# Reshaping a nanobody against a Sphingobium cassette protein

A methionine on one helix gives this binding site its character, offering a flexible, greasy side chain for a binder to gather around. It belongs to the target, an integron gene cassette protein from Sphingobium, possibly represented here by a single domain. All structures and changes in binding below were computed, and none was checked by experiment.

Target sequence: MIISFIDERFELVDTDNFRELKLAATAPLPPRMLKDQLGRIDGDHVWVGEPWFLAQPCAESHEWVGLFRQMKEYASGMGWVDSSGAIRVHIETSHDESITG

Starting nanobody: QVQLVESGGGLVQAGGSLKVSCAASGRTSSISYMAWFRQAPGKEREFVSGIARNGRAEYADSVKGRFTISRDNTKNTVSLQMDSLKPEDTAVYYCAAVNYFIRYPDDEDLYNYWGQGTQVTVSS

Co-folded model of the target and the binder:
Amino acid sequence: MIISFIDERFELVDTDNFRELKLAATAPLPPRMLKDQLGRIDGDHVWVGEPWFLAQPCAESHEWVGLFRQMKEYASGMGWVDSSGAIRVHIETSHDESITG
Amino acid sequence: QVQLVESGGGLVQAGGSLKVSCAASGRTSSISYMAWFRQAPGKEREFVSGIARNGRAEYADSVKGRFTISRDNTKNTVSLQMDSLKPEDTAVYYCAAVNYFIRYPDDEDLYNYWGQGTQVTVSS
């Protein structure tokens, strides 16, 4: 499951993959855009609230919502859900700007 | 970028104990989960144990009750204390890490950082 940045908006793709969750970007994103659309920034991560996920088209499926909440319950047991119910999502910049050094 | 270096492998008698350690360096604050996998000669690599940043640990059934994983976040080190060792525990032990959420920690394909491994040999 991937949060992608498309046409200046974040959207959820690979929505049937409950094995992983990350944000994928081709270039560094402005912190303001992350904060305004997704949530609290924490280093290389953003804390994304459940309402953002439930606003996605896939959340029209009760079966999808059930599987998503099972995934969130597992994440909660690992400390990847905060006291507000937000999920810790890694920001992965996939453009290969070789890490030199 | 995260680099992982294992240490502490060696030769031990059956019923004995050994501790292996994994030191992480680089962008270690991004690490969400660290795990140990092992590969015996002629076998596929298998999950042994893993630990989240909050200290929650998971174990393969074959090692549960004998192995203990621990994490030192200040040193970015994960250790595996192996007690009651059996010849079947003979393998190369690999440290692995991931910086994003994963649900099935036994799926090696989900991990994006790997160490080179340390040999553990248990003689009868």
């Amino acid at each position: 499951m991937i949060i992608s940045f498309i046409d200046e908006r974040f959207e959820l793709v690979d929505t049937d993959n409950f094995r992983e969750l990350k944000l994928a970007a081709t270039a560094p994103l402005p912190p303001r855009m992350l904060k305004d659309q997704l949530g609290r920034i924490d280093g290389d991560h953003v804390w994304v609230g459940e309402p953002w996920f439930l606003a996605q088209p896939c959340a029209e499926s009760h079966e999808w919502v059930g599987l998503f909440r099972q995934m969130k319950e597992y994440a909660s047991g690992m400390g990847w859900v905060d006291s507000s119910g937000a999920i810790r999502v890694h920001i992965e910049t996939s453009h290969d700007e070789s890490i030199t050094g | 970028q995260v680099q992982l270096v294992e240490s502490g492998g060696g030769l031990v008698q059956a019923g004995g104990s050994l501790k292996v350690s994994c030191a992480a360096s680089g962008r270690t604050s991004s690490i969400s989960y660290m795990a140990w996998f092992r590969q015996a000669p002629g076998k596929e690599r298998e999950f042994v144990s893993g630990i989240a940043r909050n200290g929650r640990a998971e174990y393969a059934d074959s090692v549960k009750g004998r192995f203990t994983i621990s994490r030192d976040n200040t040193k970015n080190t994960v250790s595996l204390q192996m007690d009651s060792l059996k010849p079947e525990d003979t393998a190369v032990y690999y440290c692995a890490a991931v910086n994003y959420f994963i649900r099935y920690p036994d799926d090696e394909d989900l991990y994006n950082y790997w160490g080179q491994g340390t040999q553990v040999t248990v003689s009868s």

Residues are numbered sequentially along each chain, not by an antibody scheme. In the starting model, the nanobody's CDR2 loop surrounded that methionine, Met78, while CDR1 rested on target Trp80 and CDR3 ran along target Arg19 to Lys22. Each candidate was built from, and compared with, the best design so far, called the template.

## 1. Asn54 to Thr

Replacing Asn54 with Thr in CDR2 weakened predicted binding. The asparagine had hydrogen-bonded to the backbone of target Gly77 and Met78, at the end of the helix. The shorter threonine may not have reached those groups, though the candidate had no reliable pose to inspect.

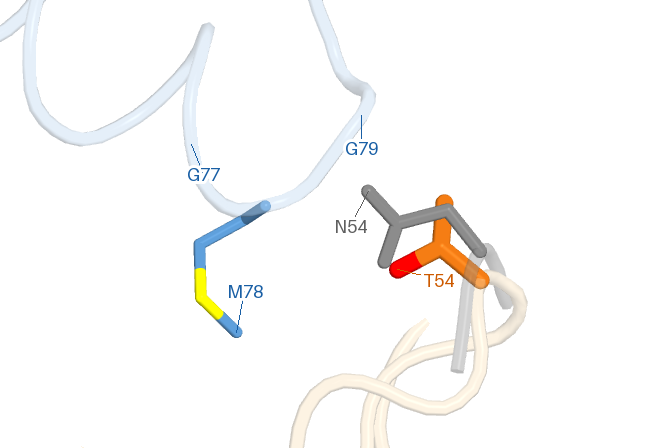
Asn54 to Thr beside target Gly77, Met78 and Gly79, with the old side chain gray, the new one orange and target residues blue. In every panel, a dashed line is a polar contact in that particular model; the text goes by what most predictions agree on, which may be fewer bonds.

## 2. Ala52 to Thr

Ala52 to Thr, also in CDR2, ranked lower. Alanine's methyl group had rested against target Met78, and the model could not place the new complex with confidence. A branched, partly polar side chain may have crowded the methionine.

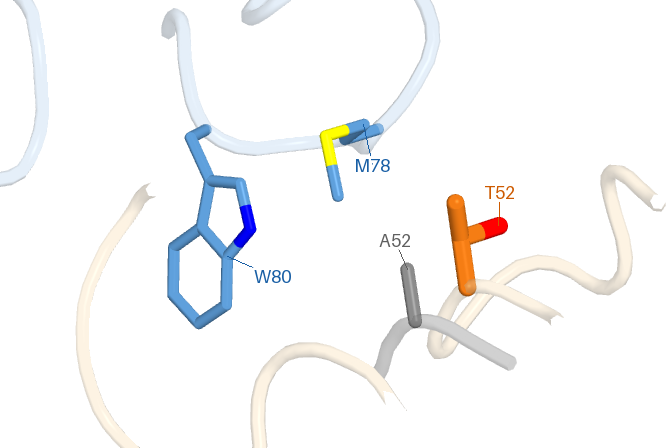
Ala52 to Thr, with target Met78 and Trp80.

## 3. Asp107 to Tyr

With Asp107 to Tyr in CDR3, predicted affinity was lower. Aspartate had formed a salt bridge with target Arg19, which neutral tyrosine cannot do. That loss was a plausible cause, although the new pose was uncertain.

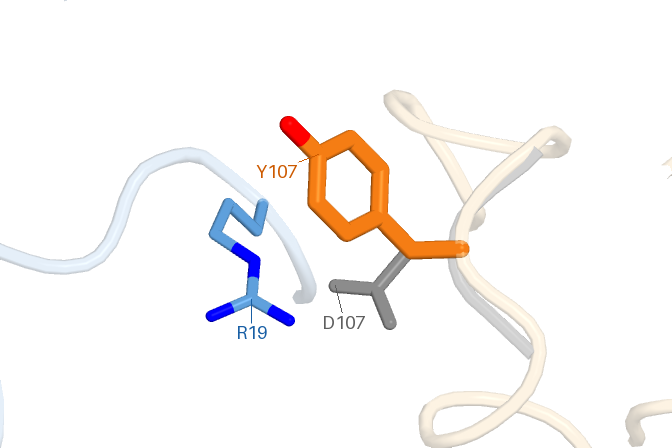
Asp107 to Tyr near target Arg19, with the candidate laid onto the template's pose.

## 4. Tyr100 to Lys

The candidate carrying Tyr100 to Lys in CDR3 was predicted to bind far more tightly and became the template. Tyrosine had hydrogen-bonded to Glu20 and lain against Glu20, Lys22 and His90 on the target's strands. Lysine gave up His90, kept the other two neighbors and formed a salt bridge with Glu20. A positive charge probably suited that acidic side chain better than a hydroxyl did.

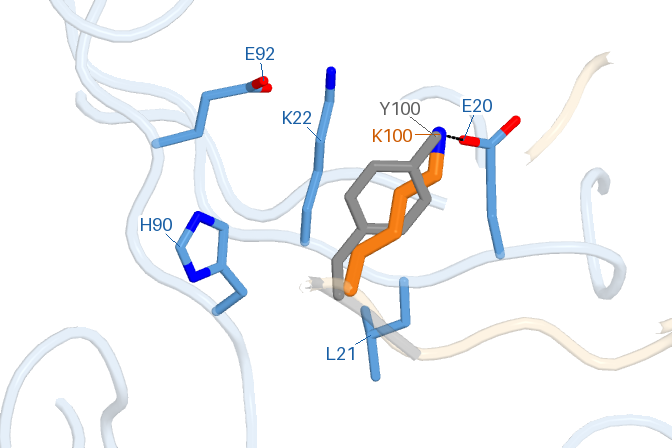
Tyr100 to Lys among target Glu20, Leu21, Lys22, His90 and Glu92.

## 5. Phe101 to Asn

Phe101 to Asn in CDR3 ranked higher and was carried forward. The ring had touched target Glu20, Leu21, Met71, Ala75 and Trp80. Asparagine kept the Trp80 contact and the backbone pairing with Leu21, and added a hydrogen bond to the backbone of target Arg88. That bond may have outweighed the lost hydrophobic packing. Elsewhere, binder Glu58 settled against target Tyr74, and binder Ser32 lost its hydrogen bond to Arg88.

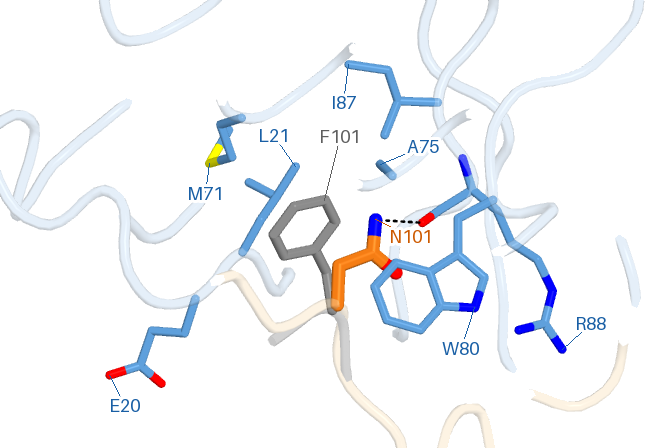
Phe101 to Asn, with target residues including Leu21, Met71, Trp80 and Arg88.

## 6. Tyr104 to Arg

Predicted binding was far weaker after Tyr104 to Arg. The CDR3 tyrosine had leaned on target Arg19, and no dependable pose emerged without it. Swapping an aromatic partner for a second positive charge likely introduced repulsion.

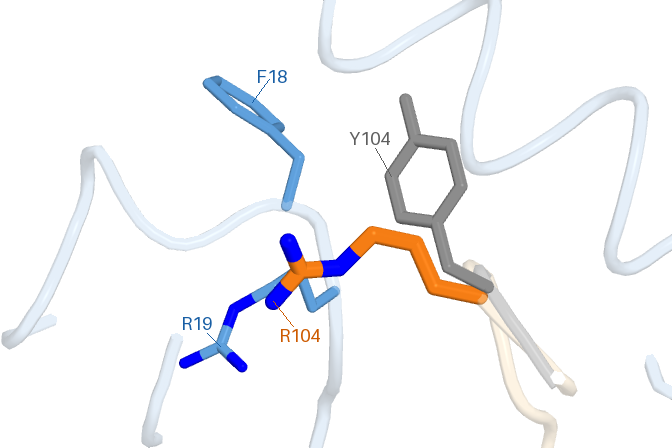
Tyr104 to Arg laid onto the template's pose, beside target Phe18 and Arg19.

## 7. Asn54 to Met and Glu58 to Val

Together, Asn54 to Met and Glu58 to Val made the nanobody much less likely to bind, by the model. Asn54 had hydrogen-bonded to the target backbone at Gly77 and Met78, and Glu58 to target Tyr74. Two hydrophobic side chains in CDR2 would be poor substitutes for those bonds, but the pose was unreliable and neither replacement could be blamed alone.

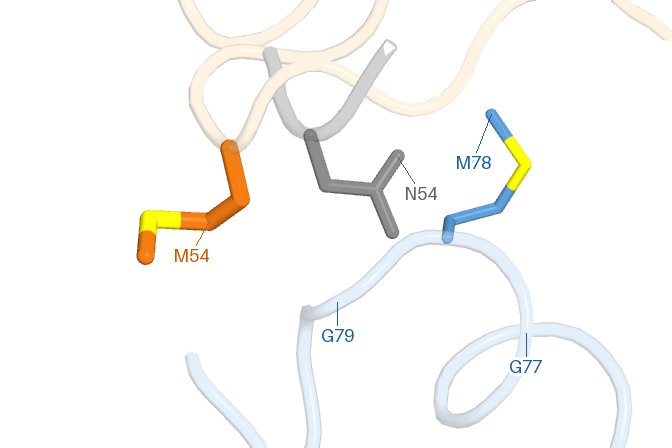
Asn54 to Met, with target Gly77, Met78 and Gly79.

## 8. Asn99 to Ser

Asn99 to Ser in CDR3 raised predicted affinity and entered the template. Both side chains lay against target His90, and binder Glu58 lost its contact with target Met78. These contacts did not explain the gain.

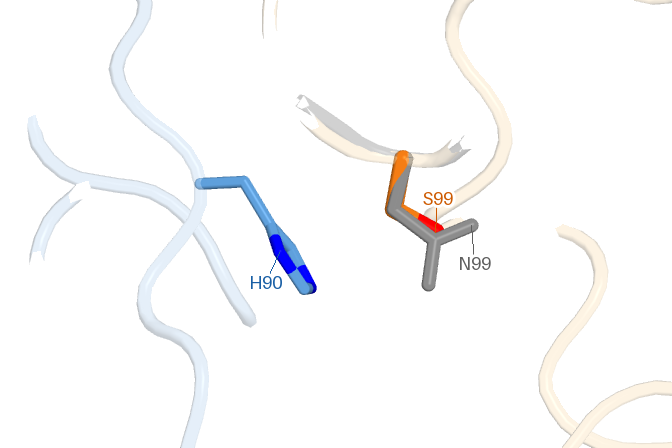
Asn99 to Ser next to target His90.

## 9. Asp107 to Asn

Asp107 to Asn gave weaker predicted binding. The salt bridge with target Arg19 dwindled to a glancing contact, although binder Ser32 regained its hydrogen bond to target Arg88. Asparagine is nearly the same shape as aspartate, so this result, along with the earlier tyrosine, suggested that the charge mattered.

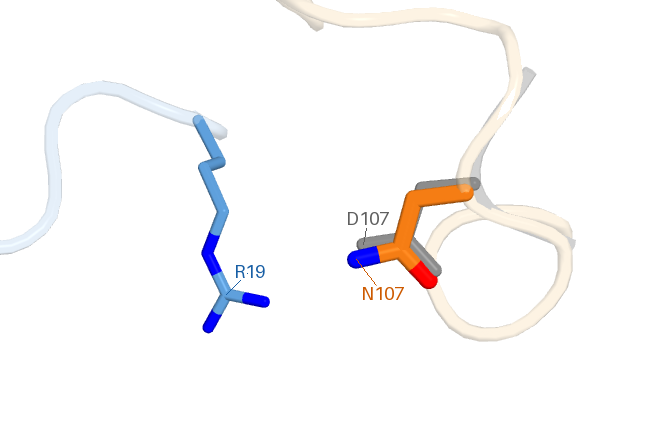
Asp107 to Asn next to target Arg19.

## 10. Ser32 to Asp and Arg103 to Tyr

The pairing of Ser32 to Asp in CDR1 with Arg103 to Tyr in CDR3 ranked far lower. Asp32 stayed on target Trp80 and added a hydrogen bond to His45 and a salt bridge with Arg88. Tyr103 kept the arginine's contacts with target Arg19 and Tyr74 and also reached Glu20, Leu21, Met71 and Ala75. The richer contacts did not account for the drop. Burying polar groups may have carried a cost, but neither replacement was tested alone.

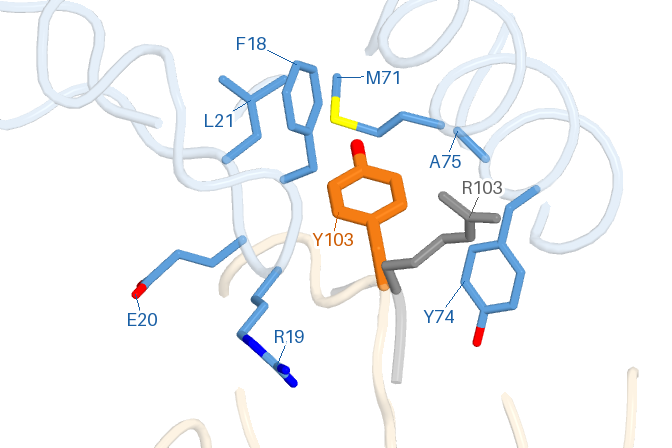
Arg103 to Tyr among target Phe18 to Leu21, Met71, Tyr74 and Ala75.

## 11. Lys100 to Tyr

Lys100 to Tyr, which restored the starting residue, sharply lowered predicted affinity. It removed the charge that paired with target Glu20, and the model found no convincing arrangement. This supported the case for lysine, even after both of its neighbors in the loop had changed.

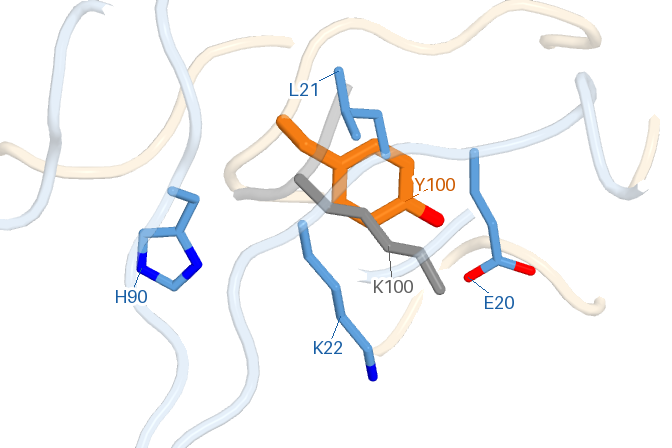
Lys100 to Tyr laid onto the template's pose, with target Glu20, Leu21, Lys22 and His90.

## 12. Tyr113 to Phe

Tyr113 to Phe left predicted binding about the same and was not kept. Neither ring made lasting contact with the target from this CDR3 position, so the hydroxyl probably contributed little.

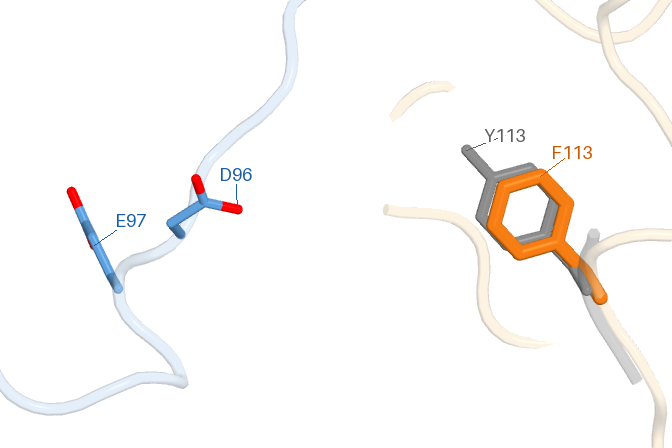
Tyr113 to Phe, with target Asp96 and Glu97.

## 13. Leu110 to Glu

After Leu110 to Glu in CDR3, the nanobody was predicted to bind much more weakly. Leucine had sat against target Arg19 and Glu20, whereas glutamate touched target Pro31 instead. Binder Glu58 also lost its packing against target Tyr74. Repulsion from Glu20, together with the loss of a hydrophobic surface, may have shifted the fit.

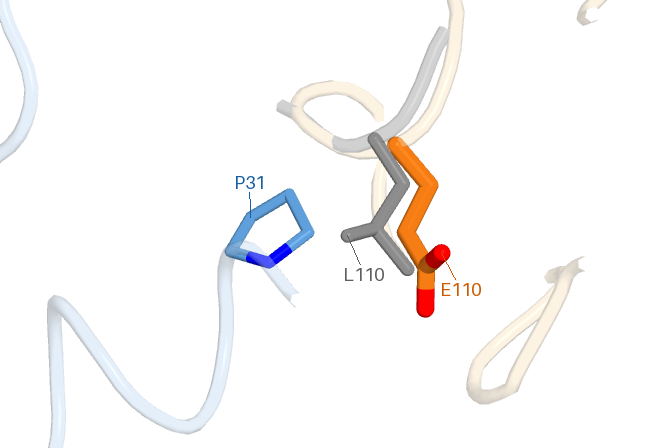
Leu110 to Glu near target Pro31, with the old binder laid onto the new pose.

## 14. Arg56 to Ser and Arg103 to Phe

Predicted binding was stronger with Arg56 to Ser in CDR2 and Arg103 to Phe in CDR3, and both joined the template. Ser56 kept the contact with target Met78 and added a hydrogen bond to the Gly77 backbone. Phe103 preserved the backbone pairing with target Arg19 and extended the packing beyond Arg19 and Tyr74 to Glu20, Leu21, Met71, Ala75 and Trp80, the residues once touched by binder Phe101.

A nonpolar ring plausibly suited this largely hydrophobic patch. Still, tyrosine had made similar contacts in candidate 10, and the gain could not be assigned to either replacement alone.

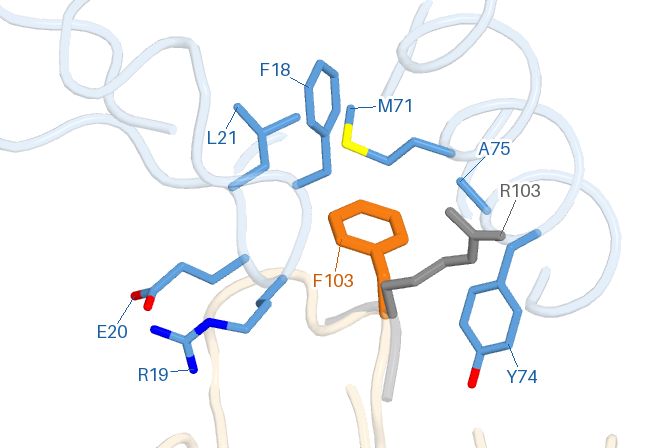
Arg103 to Phe among target Phe18 to Leu21, Met71, Tyr74 and Ala75.

## 15. Tyr33 to Trp

Tyr33 to Trp in CDR1 ranked about level with the template, which stayed unchanged. Tyrosine had touched target Met78 and Trp80, while tryptophan touched only Met78. Binder Glu58 regained contact with Met78, perhaps offsetting the loss.

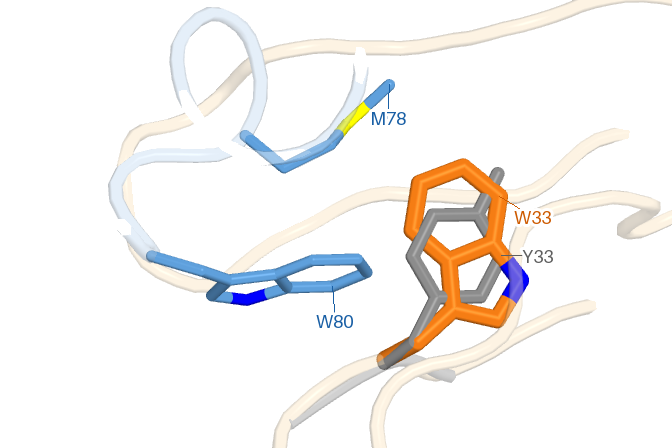
Tyr33 to Trp beside target Met78 and Trp80.

## 16. Ile102 to Thr and Asn112 to Arg

Combining Ile102 to Thr and Asn112 to Arg in CDR3 lowered predicted affinity. Isoleucine had only grazed target Arg19, Glu20, Tyr74 and Trp80, and threonine grazed all but Glu20. Asn112 had no stable target contact, while Arg112 brushed target Ile99. Binder Asp107 gained packing against Arg19. Such small shifts offered no clear explanation.

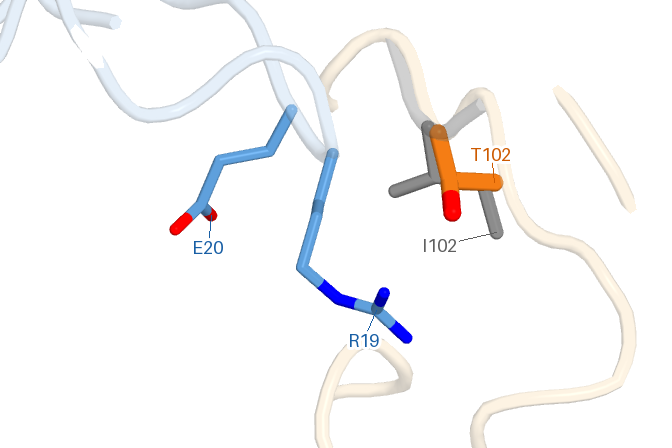
Ile102 to Thr, with target Arg19 and Glu20.

## The resulting nanobody

Candidate 14 was the best overall, ranking far higher than the start with a confidently predicted interface. It carried Arg56 to Ser, Asn99 to Ser, Tyr100 to Lys, Phe101 to Asn and Arg103 to Phe.

Final sequence: QVQLVESGGGLVQAGGSLKVSCAASGRTSSISYMAWFRQAPGKEREFVSGIARNGSAEYADSVKGRFTISRDNTKNTVSLQMDSLKPEDTAVYYCAAVSKNIFYPDDEDLYNYWGQGTQVTVSS

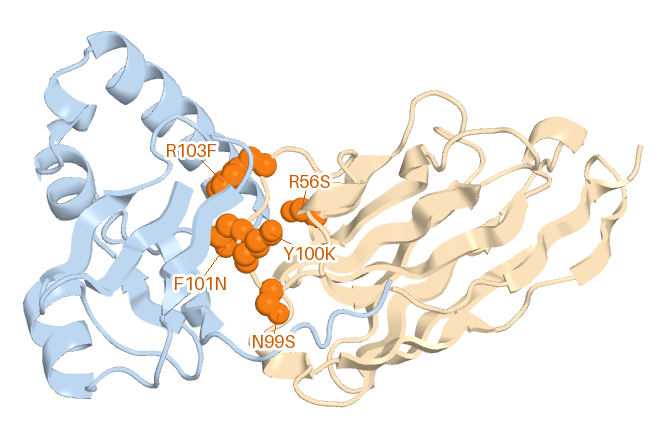
The whole final complex, with the target pale blue, the binder pale orange and side chains that differ from the start as orange spheres.

## What this target wants from a binder

The predictions favored a CDR3 that answered two adjacent target charges, with Lys100 facing Glu20 and Asp107 facing Arg19, supported by aromatic Tyr104 and hydrophobic Leu110. Binder positions 101 and 103 paired with the target backbone. The model preferred polar Asn at 101, small Ser at 99 and, in combination with Ser56, Phe at 103 against the hydrophobic patch.

Around target Met78, the favored CDR2 had a small Ala52 and polar side chains at 54, 56 and 58, hydrogen-bonding to the helix end and to target Tyr74. In CDR1, Ser32 and Tyr33 covered target Trp80, and Arg27 formed a salt bridge with target Asp44, though position 27 was never varied. Binder positions 33 and 113 each tolerated another aromatic residue.

The predictions argued against neutralizing binder positions 100 or 107, placing a positive charge at 104 or a negative one at 110, and putting branched threonine at 52 or 54. They also did not always reward extra contacts, even a new salt bridge.